# Shaping a Helical Minibinder Against Gar1

The most distinctive residue of this binding site is a phenylalanine on a loop of the target, beside a set of strands that mix hydrophobic and charged side chains. The target is Gar1 from Caldisphaera, a protein of the H/ACA RNA-protein complex, and the binder is a helical miniprotein of 72 residues. All structures and binding outcomes here are computed, and none is measured.

Target sequence: MYNKKGEVLLPVPSNKKLELLGKPRNIIFNYILVNIENKGLKLKINSNVYDSKFNLIGKISDIIGNVNKPYAVVKLSKDKINMNDVFFVEVKRYWNRYHKR

Starting binder sequence: MREVTEEEKRELVRALAFLLSAIDGGEDVREAAEKFMKSLKEAQGDYEDWKELAEKYVSNREDLREIIESLQ

Here is the predicted structure of the unmutated complex.
């Protein structure tokens, strides 16, 4: 599986995992607003975001909105986005915290 | 519409994100739209250009589009 640059894309490095982020809401310029559907998810700026086929689509640029309906703002690195898709975000695996210390 | 700078893009994306968050979160549509239009008037970009662009990005919500179009 390759991105537009011909690179081999793997879903997640061994010390990270993918968590559900949510469905796309709107594309605005080269950014996409994504519903945050995973209750309790702690998003970090610059985390990688993937589509349901595990292709990299971009990175978290911001988290905007009130606590009842926040949106993840993702800066796109891919020009073709399926608006009927669901997206996933990289997060750290719990056991890796022990190894880093 | 003229070429939009990266800073202008971020400003509009932020303003639209807050608008959509407010509406989708159950706030009154007219009140949310009024706050959005106020933020556009205070932004660095040209208000009329930003209003036109915003109408384009919310075109799939006719109620929101009509409210934004009716506001100054």
């Amino acid at each position: 599986m390759y991105n537009k640059k011909g690179e081999v894309l793997l879903p997640v490095p061994s010390n990270k995992k993918l968590e559900l982020l949510g469905k796309p809401r709107n594309i605005i310029f080269n950014y996409i607003l994504v519903n945050i559907e995973n209750k309790g998810l702690k998003l970090k700026i610059n985390s990688n975001v993937y589509d349901s086929k595990f292709n990299l689509i971009g990175k978290i640029s911001d988290i905007i909105g009130n606590v009842n309906k926040p949106y993840a703002v993702v800066k796109l690195s891919k020009d073709k986005i399926n608006m009927n898709d669901v997206f996933f975000v990289e997060v750290k695996r719990y056991w890796n915290r022990y190894h880093k210390r | 519409m003229r070429e939009v700078t990266e800073e202008e893009k971020r400003e509009l994306v932020r303003a639209l994100a807050f608008l959509l968050s407010a509406i989708d979160g159950g706030e009154d549509v007219r009140e949310a739209a009024e706050k959005f239009m106020k933020s556009l008037k205070e932004a660095q970009g040209d208000y009329e250009d930003w209003k036109e662009l915003a109408e384009k990005y919310v075109s799939n919500r006719e109620d929101l589009r009509e409210i934004i179009e009716s506001l100054q």

The loop residue is the target's Phe29. At the start, the binder's first helix runs from Phe29 across the target's Ile28, Tyr31, Leu33 and Ile64 toward Arg25, Lys69 and Tyr71. The binder's third helix adds Leu53 and Tyr57 near Phe29. Each round makes one substitution in the best design so far.

## Round 1: Glu52→Arg

When you put Glu52→Arg into the binder, predicted affinity for the target rises. This position on the third helix has no lasting contact with the target as either residue, so the contacts do not explain the gain. The charge reversal might act within the binder itself. Arg52 is carried forward.

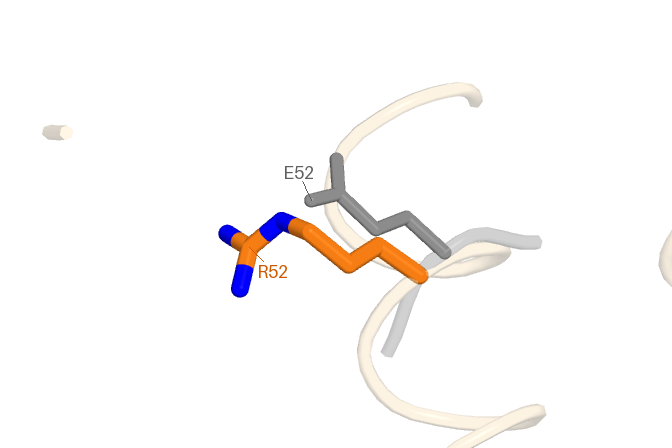
Glu52→Arg, with the old side chain in gray and the new one in orange; target residues, blue in the close-ups, are too distant to appear here. Dashes in these pictures mark polar contacts in a single prediction; the text counts only contacts that most of the models share.

## Round 2: Gly25→Ala

If Gly25→Ala is made, binding is predicted to be comparable to that of the best design so far. The binder's Gly25, on the first helix, only grazes the target's Asn68 and Lys69. Alanine rests against Asn66 and Lys69, and the binder's Leu20 picks up contact with the target's Arg25 and Tyr71. A methyl group apparently fits beside this polar loop but adds little. Gly25 stays.

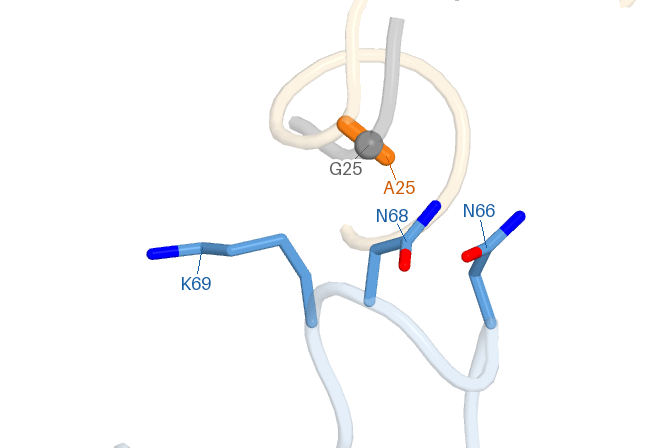
Gly25→Ala beside the target's Asn66, Asn68 and Lys69.

## Round 3: Glu6→Phe

One would expect the Glu6→Phe variant to bind more weakly than the best design so far. In the current model, Glu6 on the binder's first helix hydrogen-bonds to the target's Tyr31 and forms a salt bridge with Lys75. A phenyl ring can do neither and hardly reaches either residue, which probably accounts for the decline. Glu6 stays.

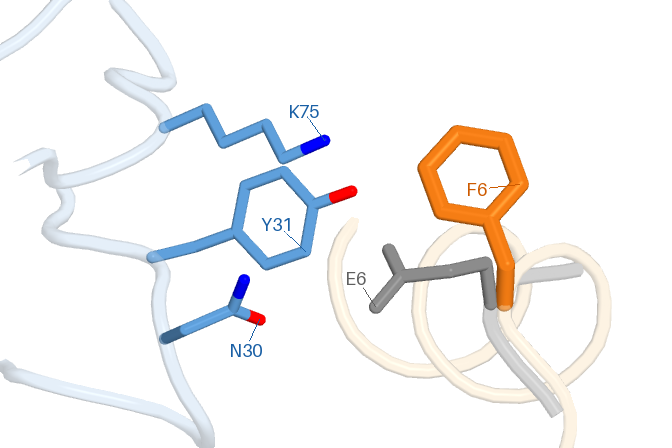
Glu6→Phe with the target's Asn30, Tyr31 and Lys75.

## Round 4: Ala17→Ser

In the presence of Ala17→Ser, modelled binding appears diminished. The binder's Ala17, midway along the first helix, sits against the target's Leu33 and Ile64, and serine keeps both neighbours. The likely cost is chemical: a hydroxyl gives up water to lie among hydrocarbon side chains and finds no hydrogen-bond partner on the target. Ala17 stays.

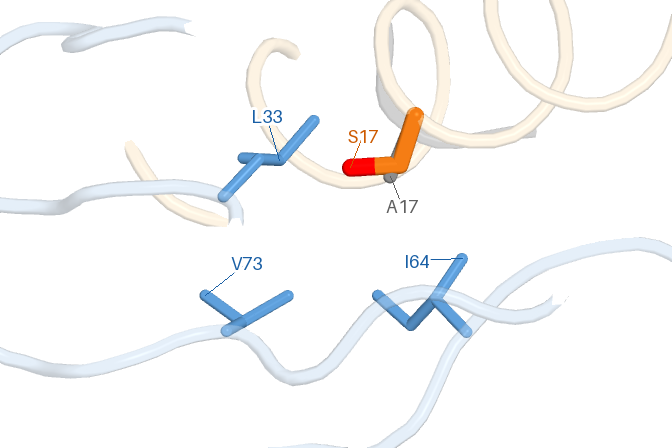
Ala17→Ser with the target's Leu33, Ile64 and Val73.

## Round 5: Val13→Leu

According to the prediction, the Val13→Leu variant binds about as well as the best design so far. On the binder's first helix, Val13 touches the target's Ile28, Tyr31 and Val73. Leucine trades Val73 for Leu33, while the binder's Leu20 gains packing and a backbone hydrogen bond with the target's Tyr71. This hydrophobic patch seems to accept either aliphatic shape. Val13 stays.

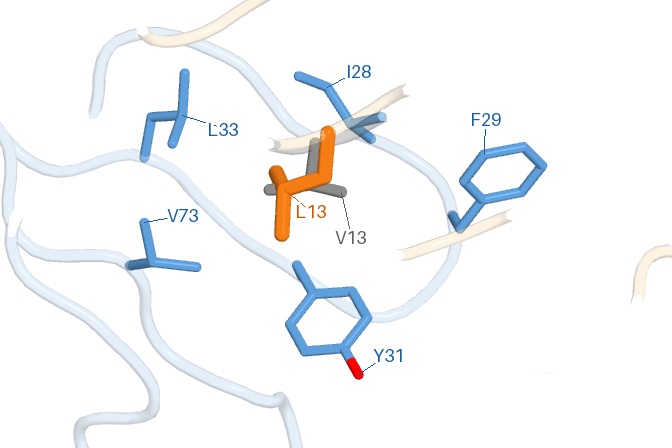
Val13→Leu among the target's Ile28, Tyr31, Leu33 and Val73.

## Round 6: Asp24→Phe

The predicted effect of Asp24→Phe on binding is strongly negative. Late in the binder's first helix, Asp24 forms a salt bridge with the target's Arg25, hydrogen-bonds to Tyr71 and lies against Lys69. Phenylalanine merely leans on Arg25. Elsewhere, the binder's Phe18 leaves the target's Gly65, and its Tyr57 loses contact with Ile27 and its backbone hydrogen bond to Asn26. The carboxylate probably anchors this end of the helix in a positively charged corner. Asp24 stays.

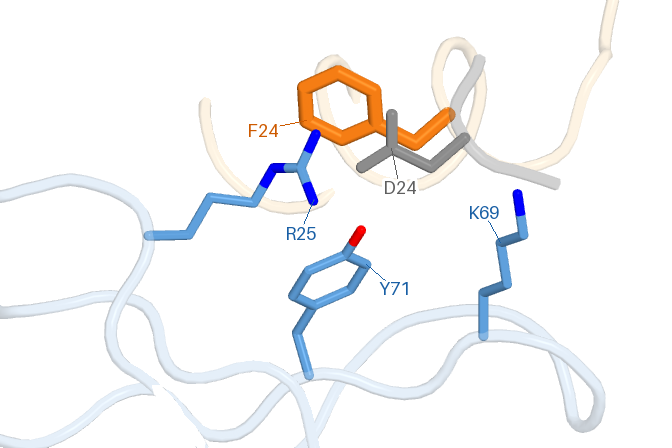
Asp24→Phe with the target's Arg25, Lys69 and Tyr71.

## Round 7: Arg14→Ile

When you put Arg14→Ile into the binder, computed affinity falls. Arg14, on the first helix, lies against the target's Ile64. Isoleucine keeps that contact and also meets Asp62, which gains a salt bridge from the binder's Arg10. However, the binder's Ser21, Leu53 and Tyr57 lose contacts with the target's Gly65, Phe29 and Asn26, respectively. Arginine may suit a border between hydrophobic and acidic residues because it combines a hydrocarbon stem with a positive tip. Arg14 stays.

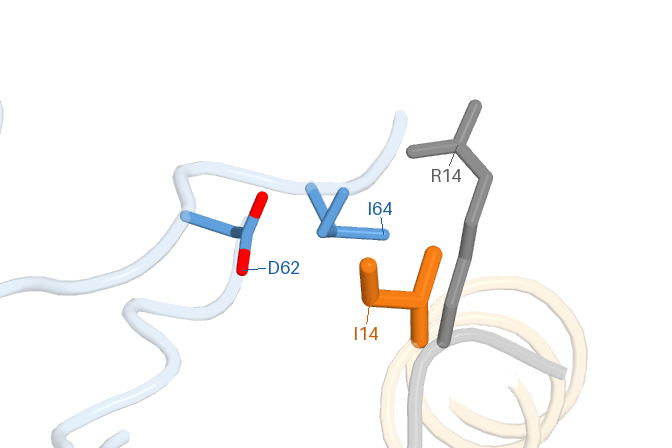
Arg14→Ile beside the target's Asp62 and Ile64.

## Round 8: Val4→Leu

If Val4→Leu is made, the model suggests that binding is likely to be better. Val4, in the loop before the binder's first helix, only brushes the target's Phe29. The longer leucine settles against the ring, and the binder's Val13 now reaches it too, although Ser21 loses touch with the target's Gly65. Fuller burial of the aromatic ring is the plausible benefit. Leu4 is carried forward with Arg52.

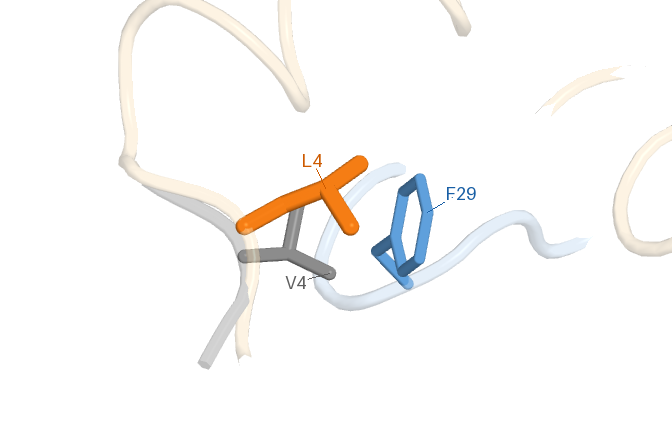
Val4→Leu next to the target's Phe29.

## Round 9: Leu12→Ala

One would expect the Leu12→Ala variant to bind far more weakly than the best design so far. Leu12, on the binder's first helix, presses against the target's Phe29, whereas alanine scarcely reaches Phe29 or Ile28. The binder's Val13 and Tyr57 also come away from the ring, and Tyr57 loses its hydrogen bond to the Phe29 backbone. New contacts from the binder's Val13 and Leu20 do not compensate. Leucine seems to support the whole enclosure around Phe29, and it stays.

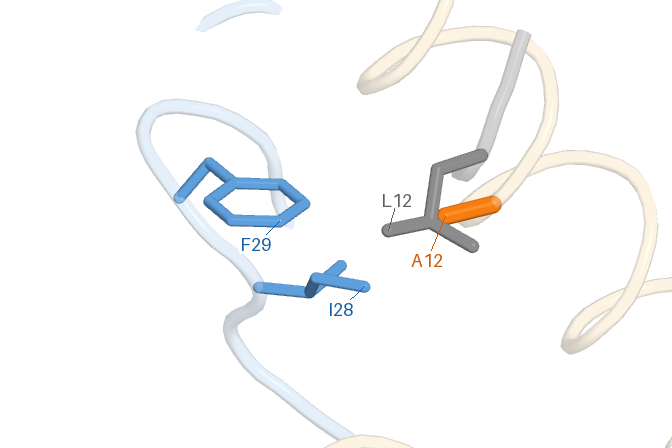
Leu12→Ala with the target's Ile28 and Phe29.

## Round 10: Ser21→Trp

In the presence of Ser21→Trp, predicted binding appears weaker. Ser21, on the binder's first helix, hydrogen-bonds to the backbone of the target's Asn66 and Lys69 and touches Tyr71. Tryptophan spreads over all of these and Gly65, keeping hydrogen bonding to Lys69 but not to Asn66. Meanwhile, the binder's Arg14 and Ala17 leave the target's Ile64, and Phe18 leaves Gly65. The bulky ring probably displaces the helix, at a cost its new contacts cannot repay. Ser21 stays.

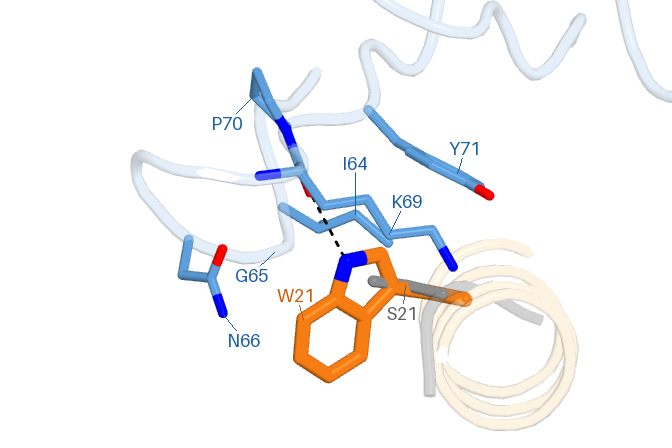
Ser21→Trp against the target's Gly65, Asn66, Lys69 and Tyr71.

## Round 11: Ala17→Met

According to the prediction, the Ala17→Met variant binds much worse than the best design so far. Where the binder's alanine meets the target's Leu33 and Ile64, methionine gives up Ile64 and extends to Ile28, Tyr31, Ile32 and Val73. The binder's Ser21 loses its hydrogen bonds to the target's Asn66 and Lys69, and Phe18 leaves Gly65. With the serine result, this suggests that the position needs to be small as well as nonpolar. Ala17 stays.

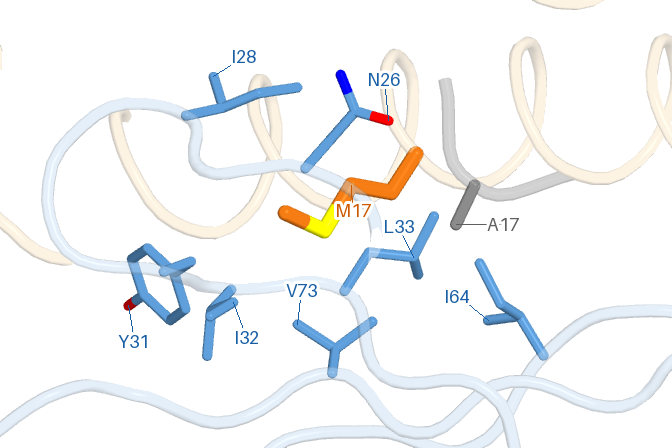
Ala17→Met among the target's Ile28, Tyr31, Ile32, Leu33, Ile64 and Val73.

## Round 12: Phe18→Trp

The computed effect of Phe18→Trp on binding is positive. Both rings extend from the binder's first helix onto the target's Ile64 and Gly65, so no new partner explains the gain. Glycine has no side chain, and the broader indole may simply cover this open surface more fully. Trp18 is carried forward with Leu4 and Arg52.

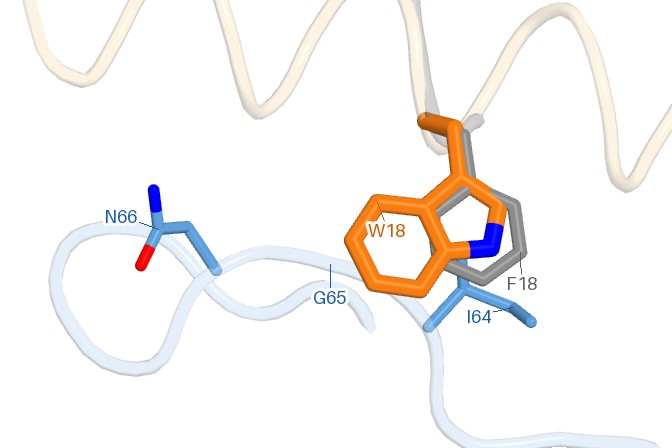
Phe18→Trp with the target's Ile64, Gly65 and Asn66.

## Round 13: Lys38→Gln

When you put Lys38→Gln into the binder, predicted affinity holds. The position is on the second helix, and neither side chain makes a persistent contact with the target. An exchange of polar residues away from the interface would reasonably matter little. Lys38 stays.

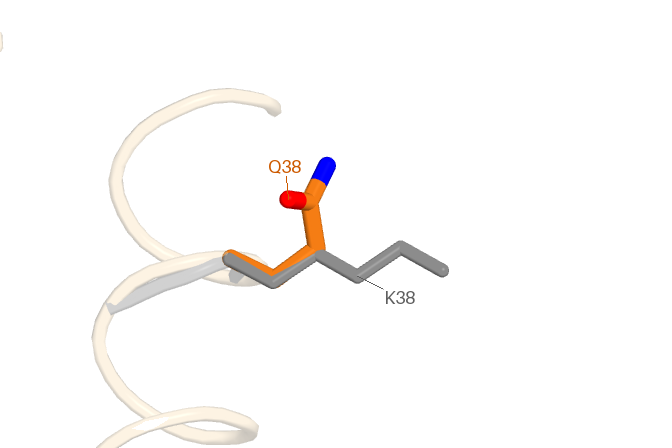
Lys38→Gln, with no target residue near enough to be drawn.

## Round 14: Leu4→Pro

If Leu4→Pro is made, binding is expected to be poorer. Proline in this binder loop still lies against the target's Phe29, so the contacts alone do not explain the drop. Like the original valine, it has less reach than leucine and may cover the ring less well. It also constrains the backbone. Leu4 stays.

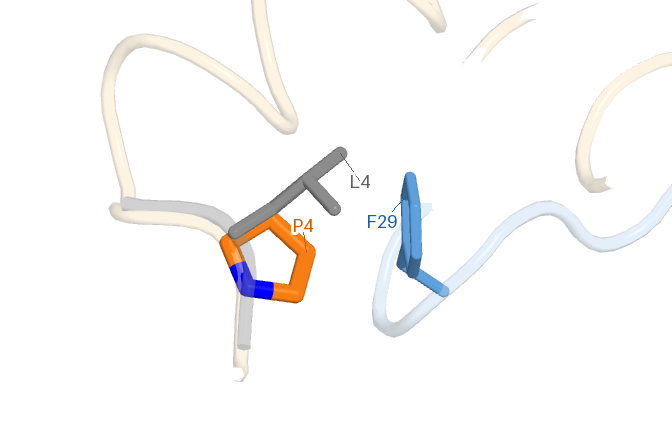
Leu4→Pro next to the target's Phe29.

## Round 15: Leu12→Ala

One would expect Leu12→Ala, now made alongside Trp18, to leave the binder gripping far more weakly than the best design so far. Close packing on the target's Phe29 again shrinks to a glancing touch. The binder's Tyr57 loses its hydrogen bonds with the target's Asn26 and the Phe29 backbone. Seeing this in both backgrounds strengthens the inference that Leu12 helps seat its neighbours. Leu12 stays.

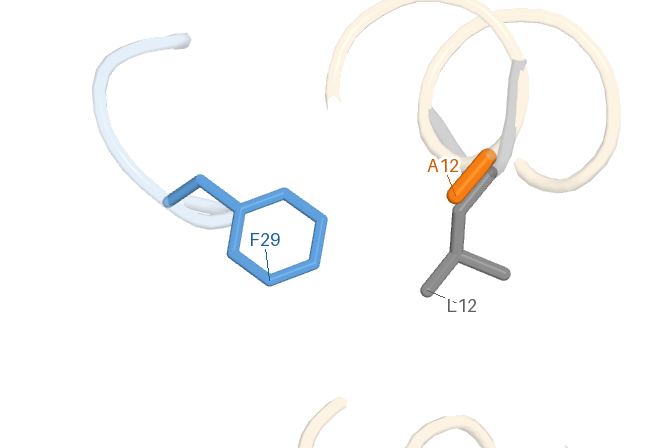
Leu12→Ala beside the target's Phe29.

## Round 16: Ala17→Tyr

In the presence of Ala17→Tyr, computed binding appears reduced. The binder's tyrosine keeps alanine's contact with the target's Leu33, loses Ile64 and reaches Ile32 and Val73. It also hydrogen-bonds to the backbone of Asn26, Ile28 and Tyr31. As with methionine, however, the binder's Ser21 loses its bonds to the target's Asn66 and Lys69, and here Arg14 also leaves Ile64. Bulk again seems to unseat the helix, though the new hydrogen bonds may explain why the penalty is smaller than methionine's. Ala17 stays.

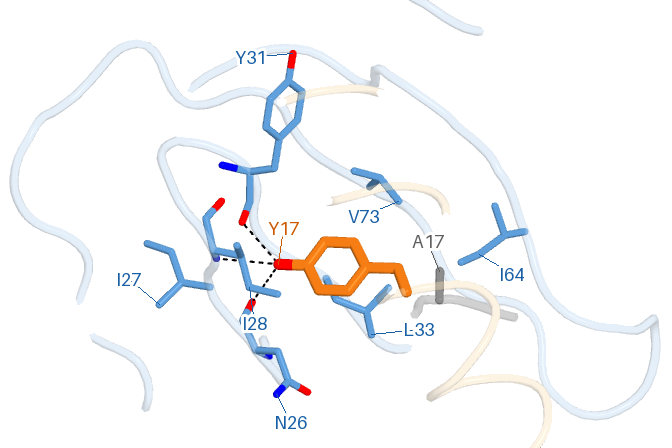
Ala17→Tyr with the target's Asn26, Ile28, Tyr31, Leu33, Ile64 and Val73.

## Round 17: Asp24→Leu

According to the prediction, the Asp24→Leu variant binds far worse than the best design so far. The binder's leucine touches the target's Arg25 and Tyr71 but cannot reproduce aspartate's salt bridge or hydrogen bond. Farther off, the binder's Leu53 leaves the target's Phe29, and Tyr57 loses its bond to Asn26. Aliphatic and aromatic replacements both fare badly, which points to the missing carboxylate more than to shape. Asp24 stays.

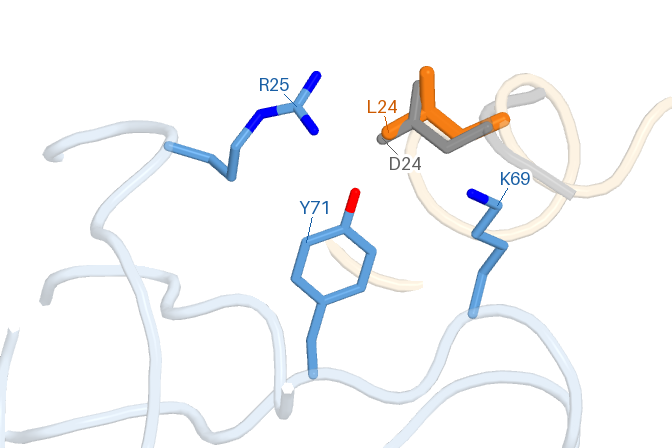
Asp24→Leu with the target's Arg25, Lys69 and Tyr71.

## The resulting design

The best design overall carries Val4→Leu, Phe18→Trp and Glu52→Arg. It is predicted to bind far better than the starting design, and its interface is modelled with confidence.

Final binder sequence: MRELTEEEKRELVRALAWLLSAIDGGEDVREAAEKFMKSLKEAQGDYEDWKRLAEKYVSNREDLREIIESLQ

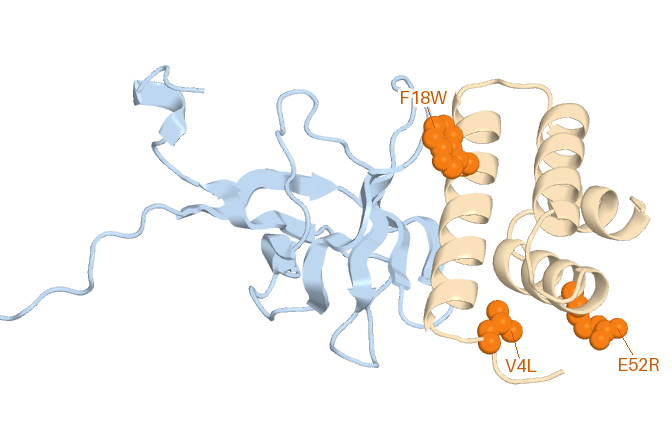
The final complex, with the target in pale blue, the binder in pale orange and the side chains that differ from the start as orange spheres.

## What this target wants from a binder

The predictions favor a hydrophobic enclosure for the target's Phe29. Binder Leu12 is central, leucine at position 4 does better than valine or proline, and Lys9, Val13, Leu53 and Tyr57 complete the surroundings. Along the first helix, they favor valine or leucine at 13, a small nonpolar alanine at 17 against the target's Leu33 and Ile64, and a broad tryptophan at 18 over Ile64 and Gly65.

Around this core, the predictions favor matched polar groups. Binder Asp24 pairs with the target's Arg25 and Tyr71, and the small Ser21 bonds to the backbone of Asn66 and Lys69. Binder Arg14 lies on the target's Ile64 and, in the final model, forms a salt bridge with Asp62. Glutamate is preferred to phenylalanine at binder position 6, although its polar contacts do not persist in the final model. Arginine at 52 is favored for reasons the interface does not reveal.

The changes predicted to cost most are trimming Leu12, making position 24 hydrophobic and placing methionine at 17. Serine or tyrosine at 17, tryptophan at 21 and isoleucine at 14 are also best avoided. In these models, a side chain that touches more of the target can still weaken binding when its neighbours lose their hold.